Interviewer: The target is a GNAT family acetyltransferase from Cellvibrio: MNMAVEILKTDWQTHSAELTRVRTLVFMEEQQVSAEDEWDGLDNSATHFLVTDNQQTIGCARLLQEHHNGQTLFHIGRVAILKPRRGQGIGHQLMQVVINHCRQLSPTTPIYLHAQCERQHFYEVLGFEVEGDIFIDAGIPHISMRYKTQ

The starting nanobody, numbered sequentially, is: EVQLVESGGGLVQPGGSLRLSCAASRFSVDDFKMYWVRQAPGKGLEWVSEIRPRSGTTKYPDSVKGRFTISRDNAKNTLYLQMNSLRPEDTAVYYCAAQTRSPRSGSGPFKEYRGQGTLVTVSS

Co-folded model of the target and the binder:
């Protein structure tokens, strides 16, 4: 049983270096996301999640609370696991922690994300459903998905 | 209401060329990120070119790099895709699209504007 992986809720002020490293490796180097697209100025006000294994940072996620036309929304993004650690269920564990946090904050606030289309089934297993059309982000097809599990 | 209308599709032999046009209304083509995507029969959506607002910086996937060129004419408010050295694998419906905001920013669920498409068939 591998219990070495830890998932920590944190903020930008405390862990920006670790979050920046993981996001640079996964989004900018691996996926070729431009600096302009990756660094949007919202990190200081966001909730962040850091995944570690034996004190090594191996993953992250970002949670934004958005207010749009009088409605509060939870937006999960920047979900990343370092390439050598994929396929081991870590991404699923990370997402469950983030969703549980959202539901501790509010049982009813909508949760959404913009999934890469090739990862659509990963999010469907977690209880997300497609809600919207395909669009392109950094050259990769994406689709909006909304959490439907109560 | 933003509208995008593609034209210029048709039947062309392998090795041939076509130029697609995308006429825009109710916004300026240099104000937003514009791109072309295609959908081959039975396949998913594939990105084929992008042009950034103002600077006009372009990007292409390896599958079309060197053969396709995206451009815009701000005076005619029109986006173009020049397609050269066409192959049977380029057969698809081609759509132009505009993103009025970044999908990576927090502004609610993302939606883009996309035209109805124009068919390109590459066949002998």
């Amino acid at each position: 049983m591998n219990m070495a992986v830890e998932i920590l809720k944190t903020d930008w002020q405390t862990h920006s270096a670790e979050l920046t490293r993981v996001r640079t490796l996964v989004f900018m180097e691996e996926q070729q996301v431009s600096a302009e697209d990756e660094w949007d100025g919202l990190d200081n006000s966001a909730t962040h999640f850091l995944v570690t294994d034996n004190q090594q940072t191996i993953g992250c996620a970002r949670l934004l609370q958005e207010h749009h036309n009088g409605q509060t929304l939870f937006h999960i993004g920047r979900v990343a696991i370092l390439k050598p650690r994929r396929g081991q269920g870590i991404g699923h564990q990370l997402m469950q922690v983030v969703i549980n946090h959202c539901r501790q904050l509010s049982p009813t606030t909508p949760i959404y994300l913009h999934a890469q289309c090739e990862r659509q089934h990963f999010y469907e297993v977690l209880g997300f459903e497609v809600e919207g059309d395909i669009f392109i982000d950094a050259g990769i097809p994406h689709i909006s998905m909304r959490y439907k599990t109560q | 209401e933003v509208q995008l209308v593609e034209s210029g599709g048709g039947l062309v032999q392998p090795g041939g060329s076509l130029r697609l046009s995308c006429a825009a209304s109710r916004f300026s083509v240099d104000d937003f990120k514009m791109y072309w995507v295609r959908q081959a029969p039975g396949k998913g959506l594939e990105w084929v070119s992008e042009i950034r607002p103002r600077s006009g910086t372009t990007k292409y996937p390896d599958s079309v790099k060197g053969r396709f060129t995206i451009s815009r004419d701000n005076a005619k408010n029109t986006l173009y895709l020049q397609m050269n050295s066409l192959r049977p694998e380029d057969t698809a419906v081609y759509y132009c699209a505009a993103q009025t905001r970044s999908p990576r920013s927090g502004s609610g669920p993302f939606k883009e504007y996309r035209g109805q498409g124009t068919l390109v068939t590459v066949s002998s």

Designer: All structures and binding effects here are model predictions, not experimental findings.

Interviewer: Would mutating binder glycine 108 to proline and proline 109 to tyrosine make binding worse or better?

Designer: Far worse, by prediction. Gly108's backbone hydrogen-bonds to target Glu66 and Tyr112, and Pro109 rests against that tyrosine. The mutant has no reliable pose, perhaps because moving the proline reshapes CDR3.

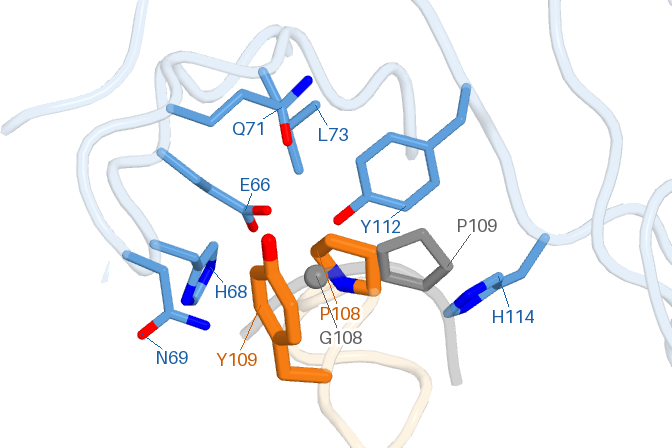
Glycine 108 to proline and proline 109 to tyrosine (old gray, new orange) near target Glu66 and Tyr112 (blue). Only one of the repeated predictions is pictured each time, with dashes for its possible hydrogen bonds; the description keeps to bonds found in a majority of the models.

Interviewer: Your verdict on arginine 52 to leucine with glutamate 112 to aspartate: tighter, looser or the same?

Designer: Much looser, as modelled, with no dependable placement. Leucine cannot replace Arg52's salt bridges to target Glu36 and Asp37, and the shorter aspartate may miss target Phe135.

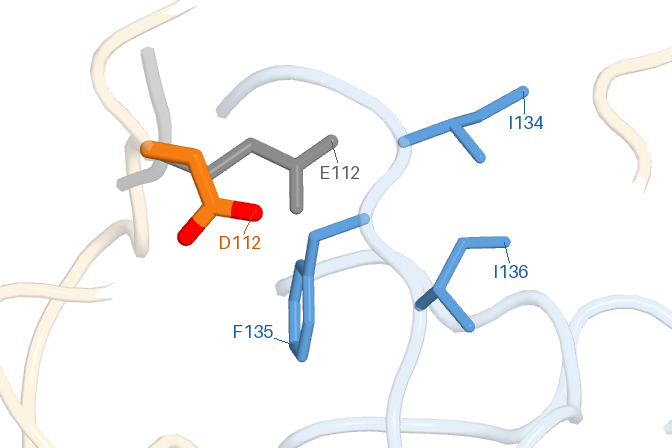
Glutamate 112 to aspartate near target Phe135.

Interviewer: Does arginine 104 to aspartate with proline 109 to glutamate gain binding?

Designer: No, a large loss is predicted, and the pose is uncertain. Arg104 pairs with target Glu38 and Asp137, which would probably repel aspartate. Pro109's packing is also at stake.

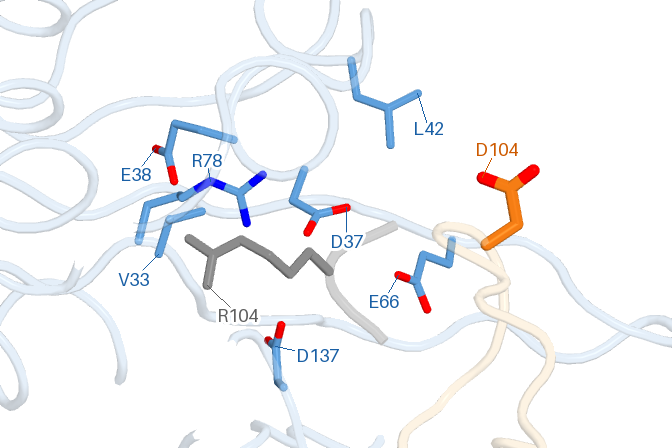
Arginine 104 to aspartate, overlaid on the template pose, near target Glu38 and Asp137.

Interviewer: Would tyrosine 35 to tryptophan with phenylalanine 110 to serine be worse or better?

Designer: Far worse, computationally, with no convincing pose. Tyr35 touches target Ile136 and hydrogen-bonds to its backbone, while Phe110 lies against target His114 and Phe135. Tryptophan may be too bulky, or serine too small.

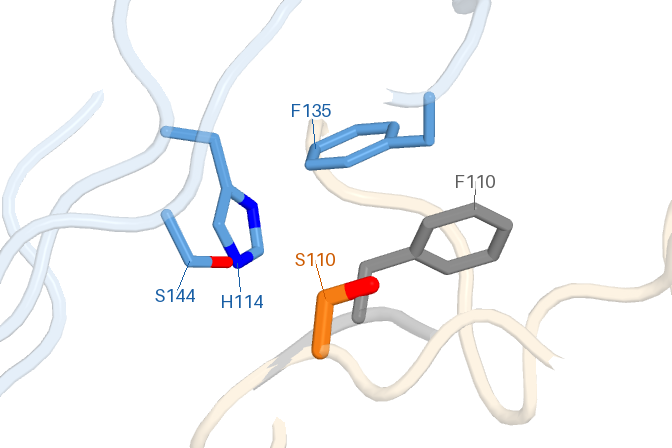
Phenylalanine 110 to serine near target His114 and Phe135.

Interviewer: Glycine 106 to tyrosine with serine 107 to valine: tighter, looser or the same?

Designer: Much tighter, by prediction, so this becomes the template. Gly106 only grazes the target, whereas Tyr106 meets target His114 and makes a backbone hydrogen bond to His75. Val107 trades a backbone bond to target Glu66 for packing against Leu64, Glu66, Leu73 and His75. Added burial plausibly helps, though neighbouring hydrogen bonds also rearrange and neither mutation is isolated.

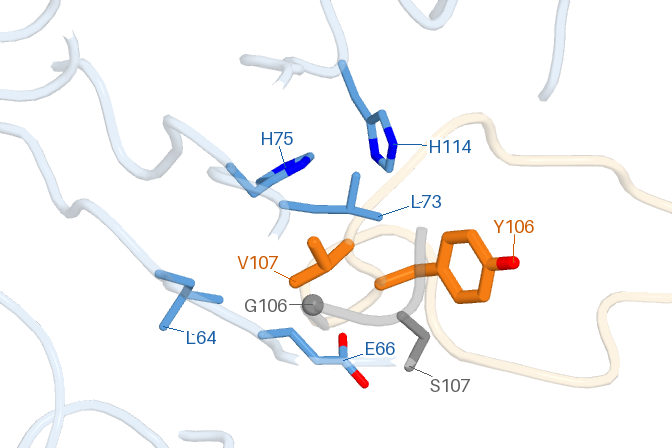
Glycine 106 to tyrosine and serine 107 to valine, old binder overlaid on the new pose, near target Leu73, His75 and His114.

Interviewer: Is serine 105 to tyrosine with phenylalanine 110 to valine a gain-of-binding mutant?

Designer: No, predicted binding falls sharply, without a settled pose. Tyrosine may not fit where Ser105 hydrogen-bonds to target Asp40, and valine offers target Phe135 less surface.

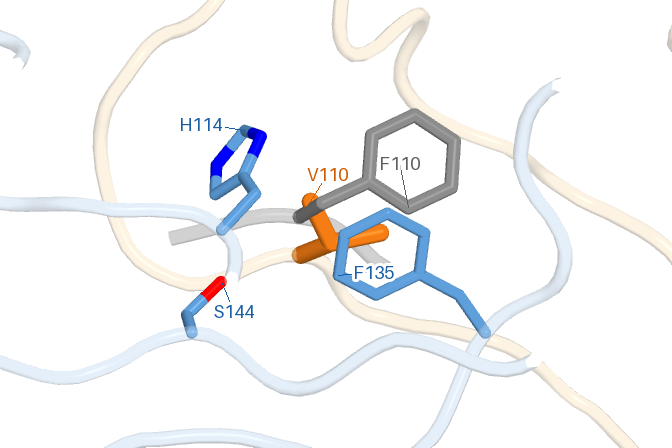
Phenylalanine 110 to valine near target Phe135 and Ser144.

Interviewer: Would tyrosine 106 to glycine with glutamate 112 to tyrosine hurt or help?

Designer: It hurts badly in the model, leaving no trustworthy pose. Glycine removes the ring against target His114, and tyrosine alters the side chain beside target Phe135. Either could matter.

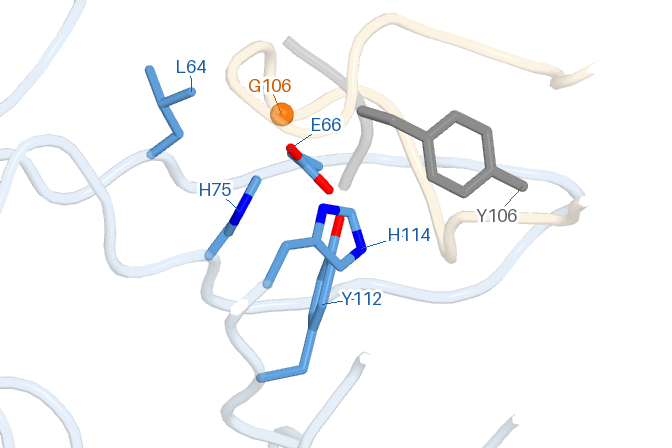
Tyrosine 106 to glycine near target His75 and His114.

Interviewer: Your verdict on glutamine 99 to histidine with tyrosine 106 to glycine?

Designer: Much looser, as computed, with placement unclear. The ring at 106 goes again, and histidine may not reproduce Gln99's hydrogen bond to the backbone of target Ile136.

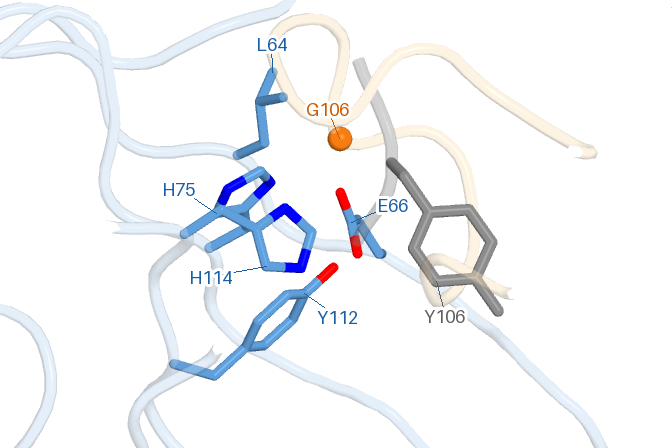
Tyrosine 106 to glycine near target Leu64, His75 and His114.

Interviewer: Does glutamine 99 to valine with serine 105 to arginine count as a gain?

Designer: No, a heavy loss is expected, with no credible pose. Valine's side chain cannot make Gln99's hydrogen bond, and arginine may be too large beside target Asp40 despite its complementary charge.

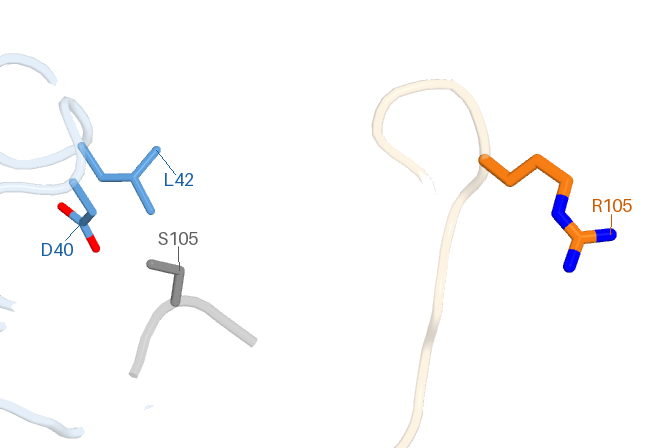
Serine 105 to arginine, overlaid on the template pose, near target Asp40 and Leu42.

Interviewer: Would tyrosine 106 to aspartate with glutamate 112 to aspartate bind worse or better?

Designer: Far worse, by prediction. Asp106 keeps the backbone bond to target His75 but loses the His114 packing, and Asp112 hardly reaches target Phe135. Binder Ser105 and Val107 also lose some packing. Short acids seem to cover this surface poorly.

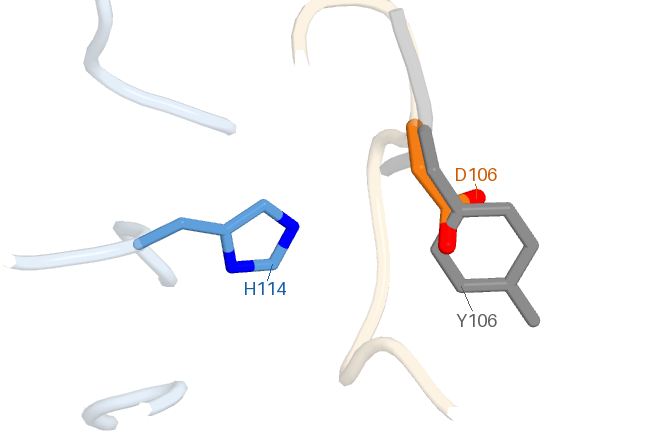
Tyrosine 106 to aspartate near target His114.

Interviewer: Valine 107 to isoleucine with proline 109 to phenylalanine: tighter, looser or the same?

Designer: Tighter, as modelled, making this the template. Ile107 nestles among target Leu73, His75, Tyr112, Leu113 and His114, its backbone bonding to Glu66. Phe109 meets target His68 and Asn69 instead of Tyr112. The larger hydrophobic groups may fit more fully, though binder Tyr106 loses its packing. Binder Lys59 also replaces Lys33 in pairing with target Asp37, which now lies near the binder's like-charged Glu50.

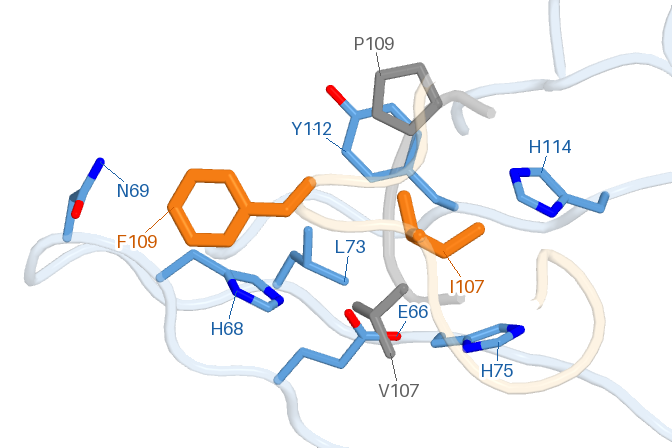
Valine 107 to isoleucine and proline 109 to phenylalanine near target His68, Leu73 and Tyr112.

Interviewer: Should lysine 59 to tyrosine with phenylalanine 110 to tyrosine be considered a gain?

Designer: No, computed binding drops steeply and the pose is doubtful. The charge pairing with target Asp37 is removed, and an added hydroxyl may sit poorly against target His114 and Phe135.

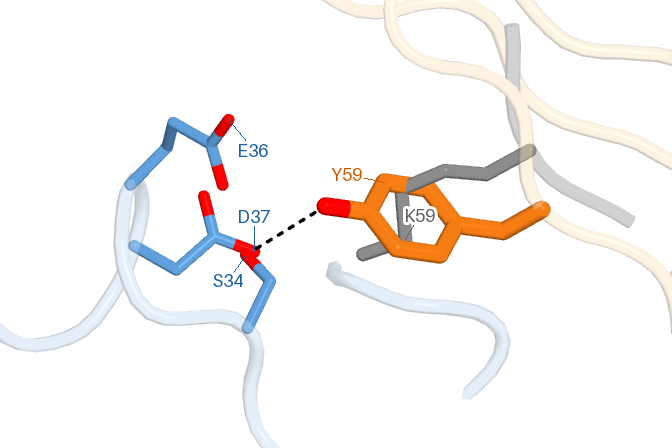
Lysine 59 to tyrosine near target Asp37.

Interviewer: Would arginine 52 to tyrosine with serine 105 to histidine be worse or better?

Designer: Far worse, in the model. Tyr52 touches target Glu36 and Asp37 and hydrogen-bonds to the latter, but the salt bridges vanish. His105 touches target Asp40 without serine's hydrogen bond. Contact alone apparently cannot satisfy these acids.

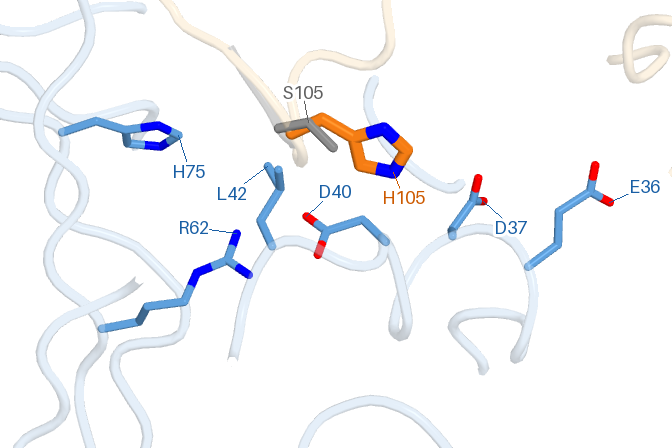
Serine 105 to histidine near target Asp40.

Interviewer: Your verdict on proline 103 to glycine with arginine 104 to glutamine?

Designer: Much looser, by prediction, with no firm placement. Pro103 sits against target Phe135 and Asp137, its backbone bonding to His114. Glycine probably slackens the loop, while glutamine cannot form Arg104's salt bridge to target Glu38.

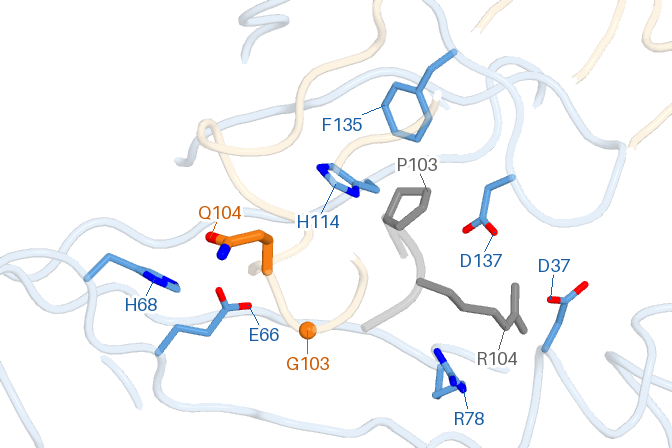
Proline 103 to glycine and arginine 104 to glutamine, overlaid on the template pose, near target Phe135 and Asp137.

Interviewer: Does proline 103 to leucine with glycine 108 to arginine gain binding?

Designer: No, the modelled loss is large and the pose unresolved. The template's backbone at these positions bonds to target His114 and Glu66, a geometry that may depend on proline's rigidity or glycine's freedom.

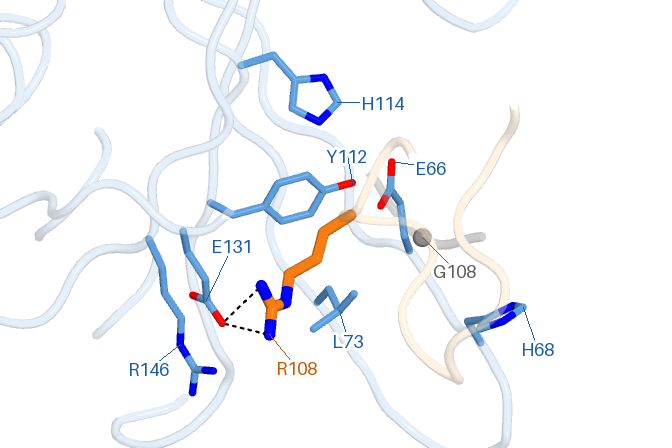
Glycine 108 to arginine near target Glu66 and His114.

Interviewer: Would arginine 104 to threonine with isoleucine 107 to arginine weaken or strengthen binding?

Designer: Weaken it greatly, by prediction, with no reliable pose. Threonine gives up the charge facing target Glu38, and arginine brings one to the partly hydrophobic patch around target Leu73, probably a poor exchange.

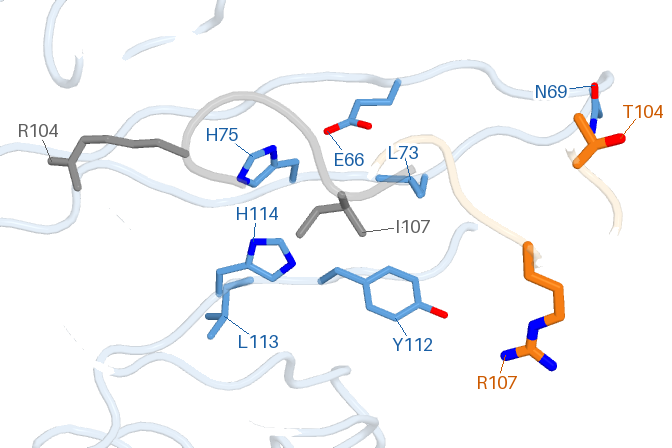
Arginine 104 to threonine and isoleucine 107 to arginine, overlaid on the template pose, with target Leu73 and Tyr112.

Interviewer: Isoleucine 107 to glycine with glutamate 112 to tyrosine: tighter, looser or the same?

Designer: Much looser, as computed. Gly107 makes backbone bonds to target Glu66 and His114 but loses isoleucine's packing, while Tyr112 in the binder still touches target Phe135. The missing packing is a plausible cause, though binder Lys59 and Gln99 also lose their polar links.

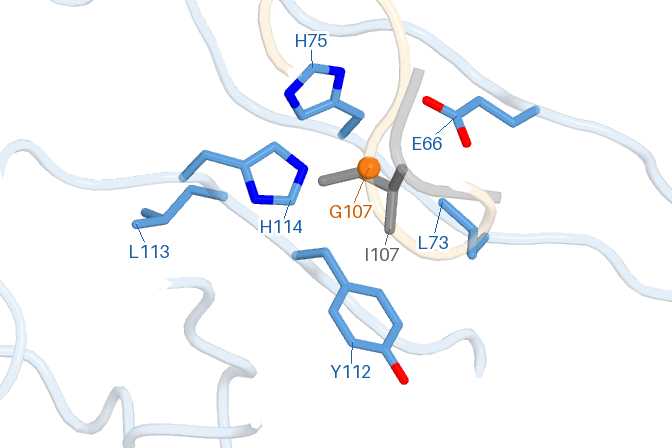
Isoleucine 107 to glycine near target Leu73, His75 and Tyr112.

Interviewer: Is arginine 52 to threonine with glycine 108 to valine a gain?

Designer: No, predicted binding is far weaker, without a clear pose. Threonine cannot salt-bridge to target Glu36 and Asp37, and branched valine may distort the backbone that bonds to target Glu66.

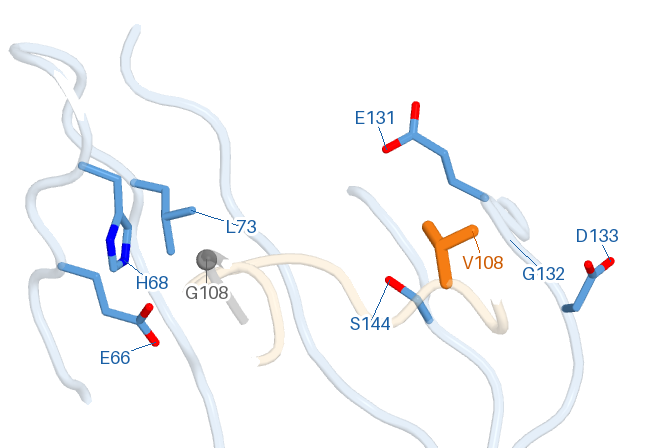
Glycine 108 to valine, overlaid on the template pose, near target Glu66 and His68.

Interviewer: Which design comes out best?

Designer: The one carrying Tyr106, Ile107 and Phe109, predicted to bind far better than the start, with a confidently modelled interface: EVQLVESGGGLVQPGGSLRLSCAASRFSVDDFKMYWVRQAPGKGLEWVSEIRPRSGTTKYPDSVKGRFTISRDNAKNTLYLQMNSLRPEDTAVYYCAAQTRSPRSYIGFFKEYRGQGTLVTVSS

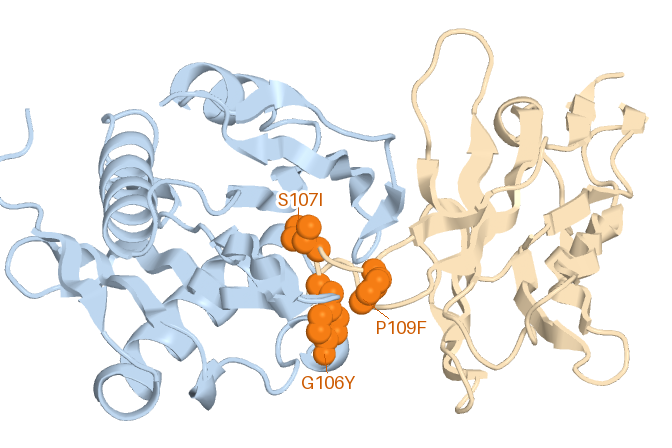
The final complex, target pale blue and binder pale orange, with the mutated side chains as orange spheres.

Interviewer: What does this target want from a binder?

Designer: The predictions favor hydrophobic bulk in CDR3: isoleucine at 107 against target Leu73 and Tyr112, with aromatics at 106 and 109. They favor positive binder residues at 52, 59 and 104 facing target Glu36, Asp37 and Glu38, and a small hydrogen-bonding residue at 105 for Asp40. Along target Ile134 to Asp137, they favor keeping binder Tyr35 and Gln99 for hydrogen bonds and Pro103, Phe110 and Glu112 for packing. Framework Val37, Leu45 and Trp47 also pack there, untested.

They disfavor removing those positive charges, shrinking 106 or 107, and enlarging 105 or 108. Because the mutations come in pairs, each single-position preference remains an inference.